Target: head decoration protein from Enterobacterales.

Target sequence: MIITLSDVFPVRKSYTDIVSAATDNFAAVDSKVFASLPADVQCGDVLDASGALYTSGNVAYVCVSDFVTAGSNKPVNVLRAPNVGSYVALKSDNLNAANHAAAISALQAQGFATREFFTS

Starting nanobody, numbered sequentially along the chain: QLQLVESGGGLVQPGGSLRLSCEASGFTFSKSNMYWYRQAPGKQRELVAFILKSGETNYADSVKGRFTISRDNAKNTVYLQMNSLRPEDTAIYYCVTSRREGYRLNLYWGKGTPVTVSS

Co-folded model of the target and the binder:
């Protein structure tokens, strides 16, 4: 068994750490331009309509860009909510939000399937 | 221990000014982005202004031209100068920072300082 520094220290997440299942093996992705991105963001961060780390509101975006620096007019790749005839399931444990429970509820209301982590 | 301590809130008449301060400790202030949020009674918290570690600033449309965010890295302090205050600016104002801890991005909030704008 090979142990790397990434096995010991937390590292960035990727799309496959966020999406557990999708129709046609890939969830649709939009490029959302935020007029002012208030923090560096990476895959798994849940953002509100303004691009801030999600705290509340009806709009939640799941970032799937590898890394986007804070600043003006920043395009961020975000998961498109599933439409009729499509399915997107998220690994909720790997999502980052300031209010995780509210973020999961907002994503569910947008049509994402989510899985809470618990011992069964 | 990360701490954010706001001050400078109070009661002020419409058209007046206040300067909020936030003293930070327990992290490398000069490498951190700083935010002012506010929450009016019965409303959701909203981002009012931010200043990045680079010094770049941004403002909500509702306060642009009236509010100015600044930072003093030598004093570990972020400021919000609020001019031409209106009754709709009445809220609890929060100093906030973000930290990436491993792969998670966490927000840290001060206790808030109340601002009331009324005649």

All structures, and each mutation's effect on binding, were computed rather than measured.

The first candidate was R100Q, in the binder's CDR3. The arginine had formed a salt bridge with target D45, hydrogen-bonded to the D40 backbone and rested against Q42. Predicted binding was greatly diminished by the mutation, and no reliable pose emerged. Glutamine is shorter and neutral, so losing the charge pair was a likely cause.

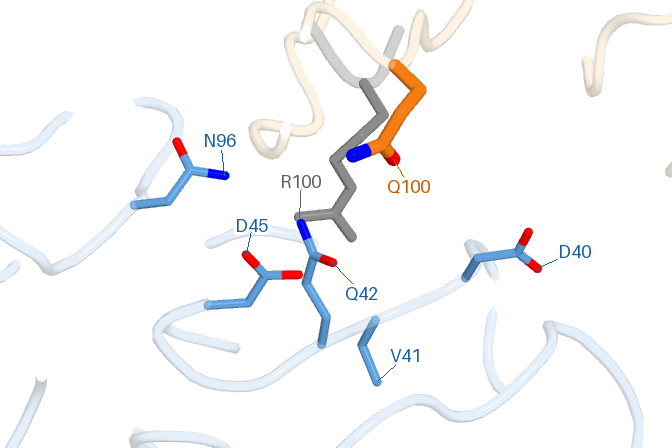
R100Q beside target D40, Q42 and D45, with the old side chain gray, the new one orange and target residues blue. The close-ups each come from a single predicted structure, whose polar contacts are dashed; the text follows the consensus of the predictions, so the two can differ.

Y35F removed the hydroxyl from a CDR1 tyrosine that lay against target P38 and hydrogen-bonded to its backbone. The variant's modelled grip was looser than before. Its placement was uncertain, but since the ring was retained, the missing hydrogen bond probably mattered.

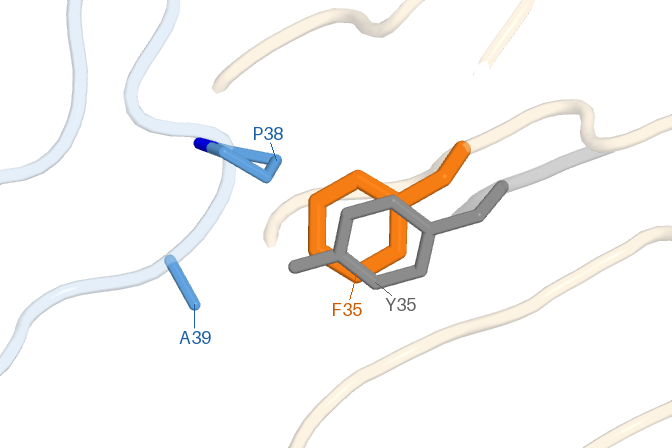
Y35F beside target P38 and A39.

S98E and L105Y came together in CDR3, where the serine had grazed target A39 and the leucine had leaned on target L53. Binding-wise, the candidate was predicted to be severely impaired, with no dependable pose. Both replacements added bulk, and the glutamate brought negative charge near target D40 and D45, so either could have been responsible.

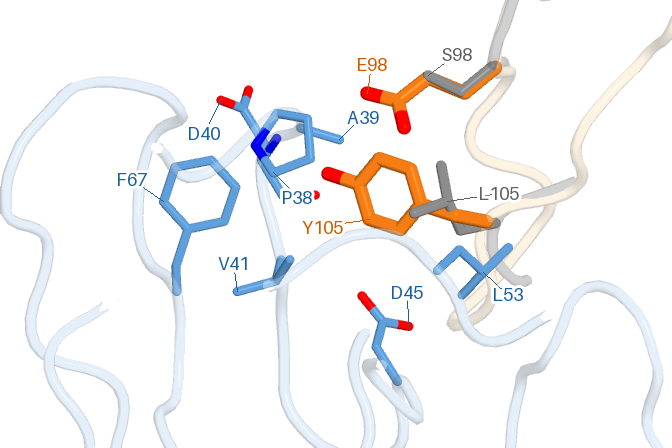
S98E and L105Y laid onto the earlier design's pose, with target A39, D40, D45 and L53.

R100Y with Y103F replaced the arginine paired with target D45 and a CDR3 tyrosine that touched target K13 and bonded through its own backbone to Q42. This binder was a much weaker predicted hit than the template, still the starting design. It could not be placed reliably. Loss of the salt bridge would fit, although the effect of Y103F was not isolated.

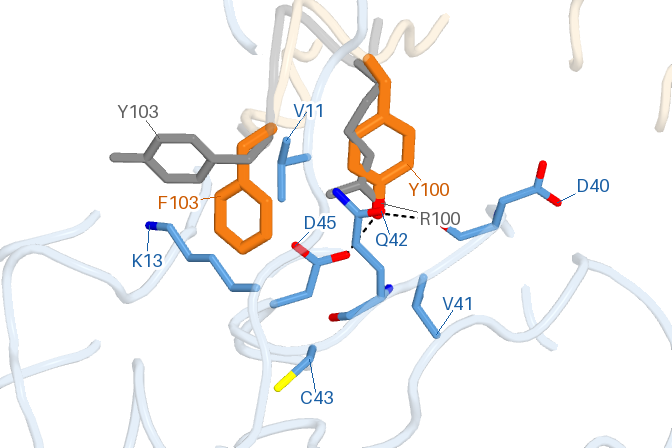
R100Y and Y103F with target K13, D40, Q42 and D45.

R100W and Y103V changed the same partners of target D45 and K13. With both applied, binding was expected to weaken sharply, and the model settled on no clear arrangement. Tryptophan offered size without charge and valine lacked the tyrosine's reach, both plausible costs.

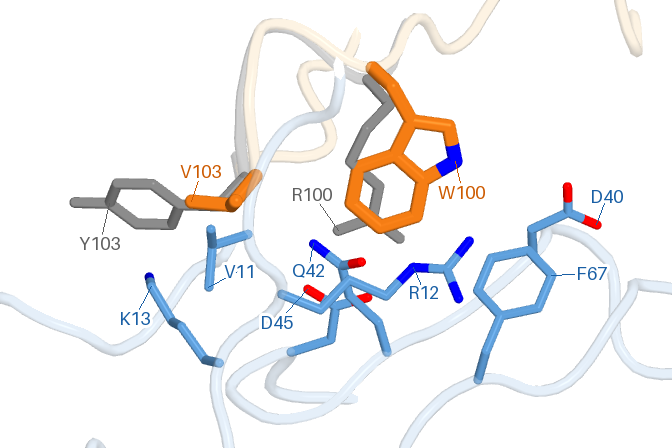
R100W and Y103V with target K13, D40, Q42 and D45.

Y103V was next examined with L107N, altering the contact with target K13 and a CDR3 leucine nestled against target L53 and A98. Computed binding was greatly diminished, leaving no trustworthy pose. Binder R100 was intact here, which suggested that its salt bridge could not compensate for reduced packing at one or both sites.

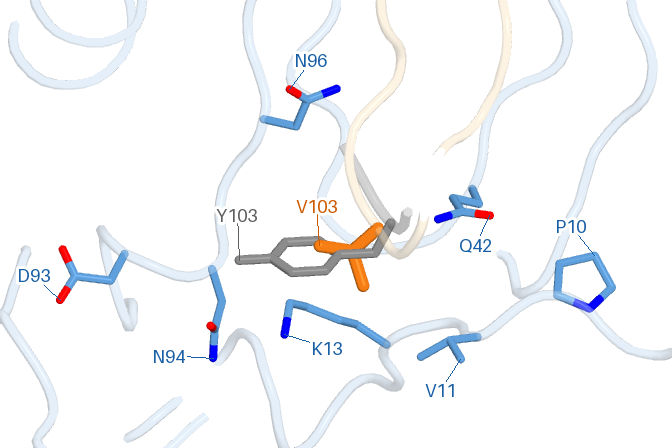
Y103V with target V11, K13, Q42 and N96.

G102W put a large ring on a CDR3 glycine that had no consistent contact with the target. The predicted grip was looser than the template's. Tryptophan found no steady partner either, so the contacts did not explain the result. The loop may have needed glycine's backbone freedom.

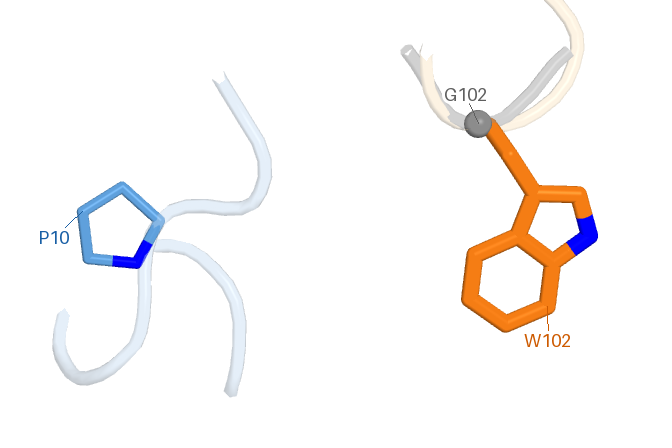
G102W with target P10.

L52N changed a CDR2 leucine that sat against target A70. In terms of modelled binding, the variant was badly impaired, and its pose was unresolved. Asparagine is similar in size but polar, so this spot probably preferred a nonpolar side chain.

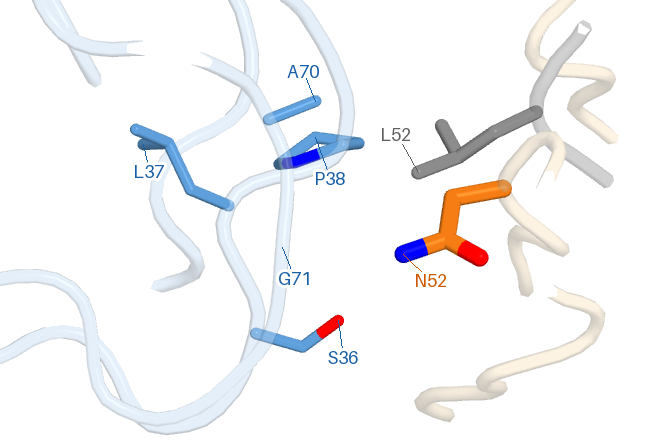
L52N with target S36, P38, A70 and G71.

L107R replaced the leucine touching target L53 and A98. The candidate came out as a far weaker predicted hit than the template. No convincing pose was found, but putting a long, charged side chain against two nonpolar residues was likely costly.

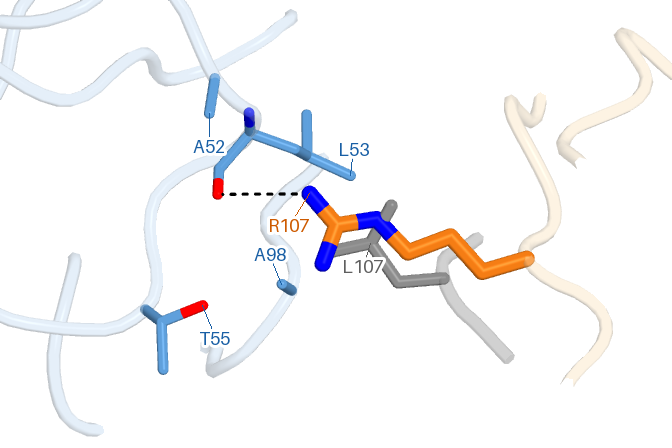
L107R with target L53, T55 and A98.

G102M gave the noncontacting CDR3 glycine a flexible side chain. With it applied, binding was expected to weaken. Methionine only brushed target V11 and Q42, while the backbone of binder L105 gained a hydrogen bond to target N96. These gains did not account for the decline, though as with tryptophan, a side chain here may have strained the loop.

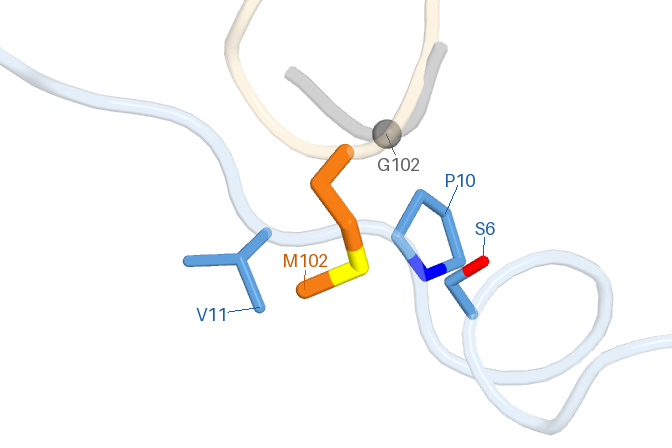
G102M with target S6, P10 and V11.

E56Y was examined in CDR2, where the glutamate had hydrogen-bonded to target S72. Predicted binding was enhanced by it. The tyrosine hydrogen-bonded to target S36 instead and lay against G71 and S72. Its ring probably covered these small loop residues better while keeping a polar tip. This candidate became the template.

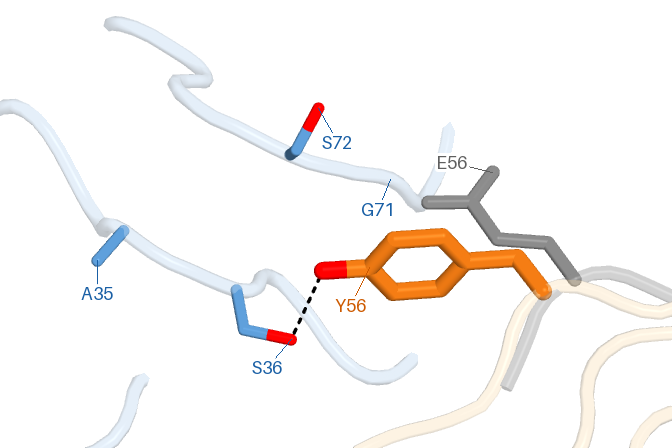
E56Y with target S36, G71 and S72.

Y56L and R100K replaced that new tyrosine, with its contacts to target S36, G71 and S72, and the arginine paired with target D45. The computed grip was far looser than before, with no reliable pose. Leucine could not supply the hydrogen bond, and lysine kept the charge but lacked arginine's broad bonding group. Either might have caused the drop.

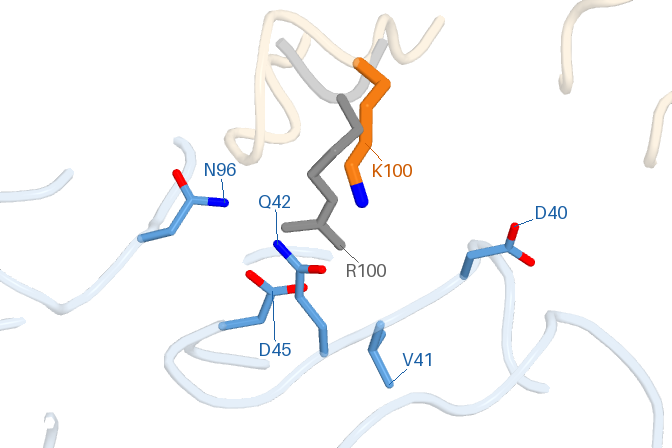
R100K with target D40, Q42 and D45.

K31L and L105K changed a CDR1 lysine with no lasting target contact and the CDR3 leucine beside target L53. Binding-wise, the variant was predicted to be improved. Binder L31 made no steady contact, whereas K105 still touched target L53, also met N96 and hydrogen-bonded to the D40 backbone. Binder Y103 gained contact with target N96. Two hydrogen bonds disappeared, from binder R100 to the target D40 backbone and from binder Q44 to target S56.

Lysine's carbon chain plausibly stood in for leucine while its amine reached a backbone oxygen, although neither mutation was tested alone. Both joined E56Y in the template.

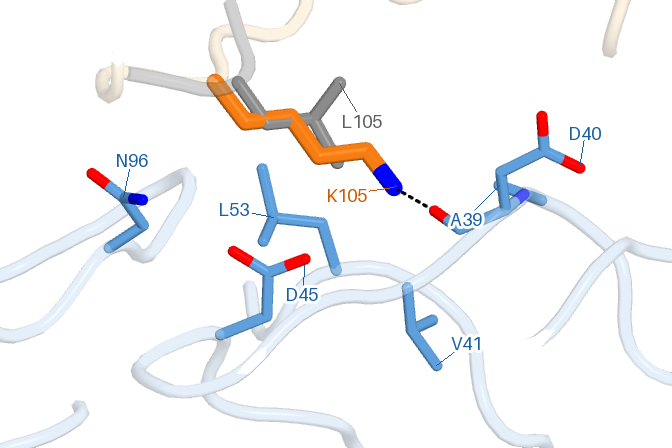
L105K with target D40, D45, L53 and N96.

Y56V was combined with R104S. The tyrosine had contacted target S36 and S72, and the CDR3 arginine had hydrogen-bonded to target N96 and the backbones of D93 and L95. This binder was a much weaker modelled hit than the new template and had no clear pose. Both shorter side chains probably fell short of the former partners.

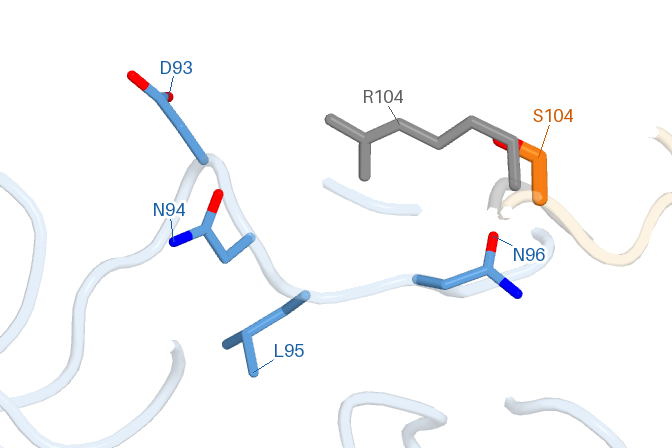
R104S with target D93, L95 and N96.

R100N altered the arginine that still touched target Q42 and paired with D45. Once it was applied, binding was expected to weaken greatly, and the complex could not be modelled with confidence. Since the arginine's bond to target D40 was already absent from the template, this pointed further toward the salt bridge as its main contribution.

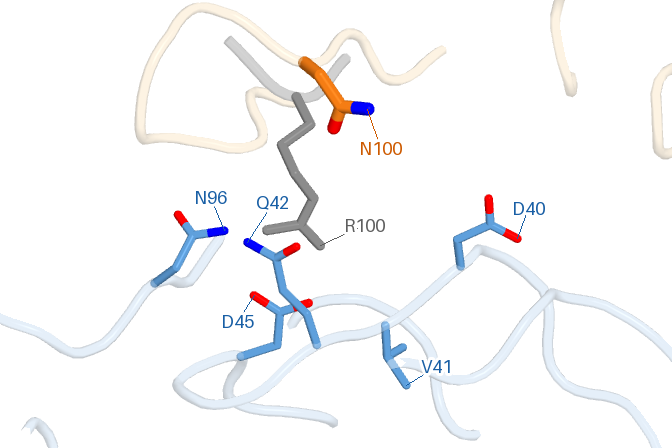
R100N with target D40, Q42 and D45.

Y35G and Y103D were examined together. The first tyrosine had held target P38, while the second now touched target V11, K13, N94 and N96, hydrogen-bonding to the N94 backbone and, through its own backbone, to N96. Predicted binding was heavily diminished, with no dependable pose. Removing both rings likely stripped packing from two parts of the interface.

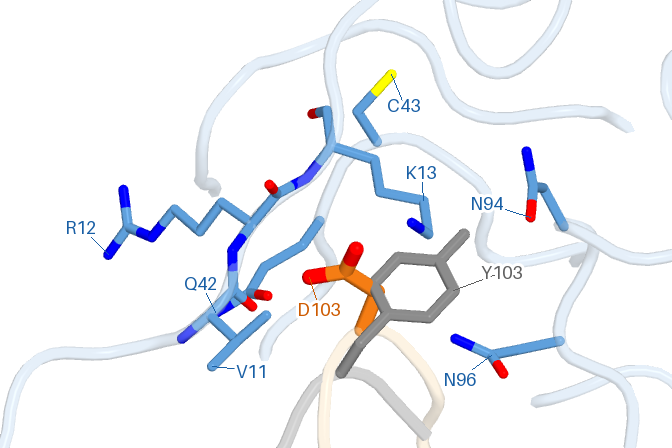
Y103D laid onto the earlier design's pose, with target V11, K13, N94 and N96.

R104N with K105L replaced the arginine bonded to target D93, L95 and N96 and reverted the lysine that reached target D40. The modelled grip was looser than the template's. Binder N104 merely rested on target N96, while L105 touched target L53 and made a backbone hydrogen bond to N96. Binder R100 regained its bond to the target D40 backbone, but binder Y103 lost its packing and backbone bond to target N96. The lost hydrogen bonds probably outweighed the gains, though the two mutations could not be separated.

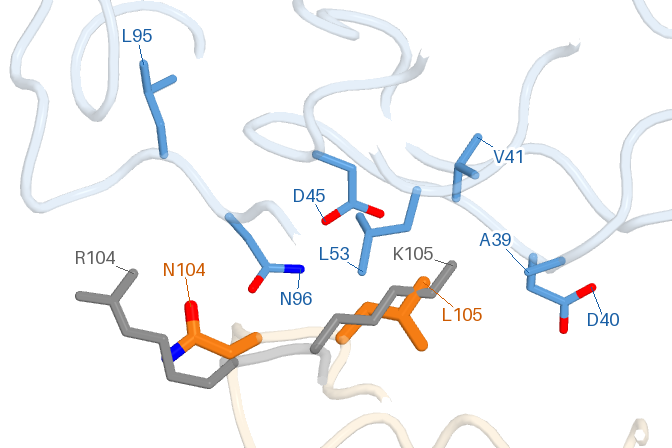
R104N and K105L with target D40, L53, L95 and N96.

R100V and Y103T put short, branched residues in place of the arginine at target Q42 and D45 and the tyrosine spanning target V11, K13, N94 and N96. Computed binding was severely impaired, and the pose was uncertain. As with earlier pairs here, lost charge, lost aromatic surface or both could explain it.

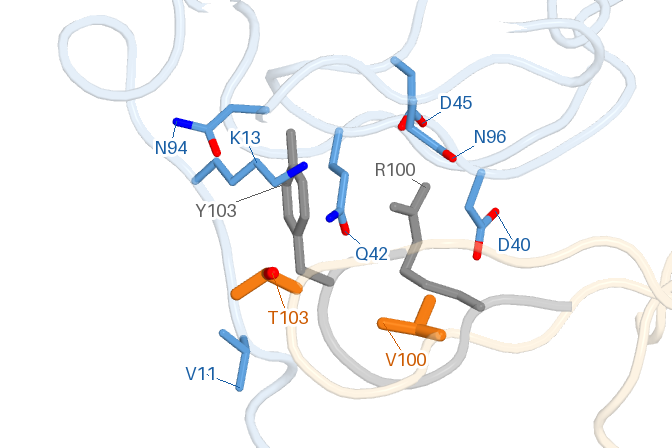
R100V and Y103T with target K13, Q42, D45 and N96.

The best design overall carried K31L, E56Y and L105K. It had a confidently modelled interface and was predicted to bind far better than the start.

Final sequence: QLQLVESGGGLVQPGGSLRLSCEASGFTFSLSNMYWYRQAPGKQRELVAFILKSGYTNYADSVKGRFTISRDNAKNTVYLQMNSLRPEDTAIYYCVTSRREGYRKNLYWGKGTPVTVSS

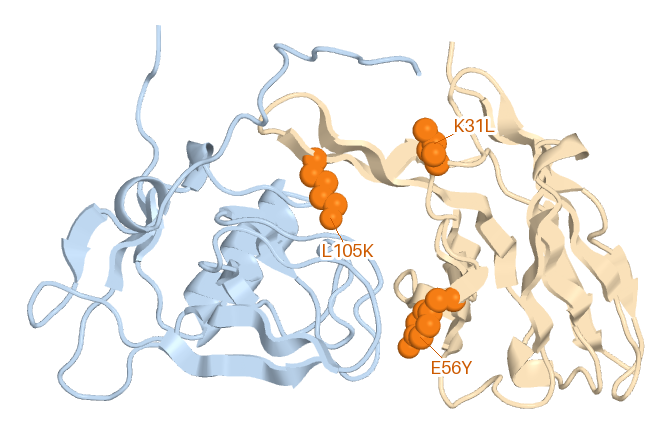
The whole final complex, with the target pale blue, the binder pale orange and side chains that differ from the start as orange spheres.

For this target, the predictions favored a CDR3 with long, positive side chains in specific places: R100 paired with target D45, R104 bonded to the target backbone at D93 and L95, and K105 reaching from target L53 to the D40 backbone. The evidence was firmest for R100, since every candidate lacking it fared far worse, including two single mutants. Support for R104, K105 and the aromatic Y103 came only from paired mutations, and L31 had no evident interface role.

Elsewhere, the models favored tyrosines that could both pack and hydrogen-bond, with binder Y35 at target P38 and binder Y56 at target S36 and S72. They also favored leucines at binder positions 52 and 107, facing target A70 and the L53/A98 patch respectively. Binder L47, F50 and N58 added contacts around target S36 and P38 but were never varied. The changes to avoid, by these predictions, were neutralizing R100, removing the hydroxyl of Y35, putting polar or charged residues at 52 or 107, and adding bulk at G102.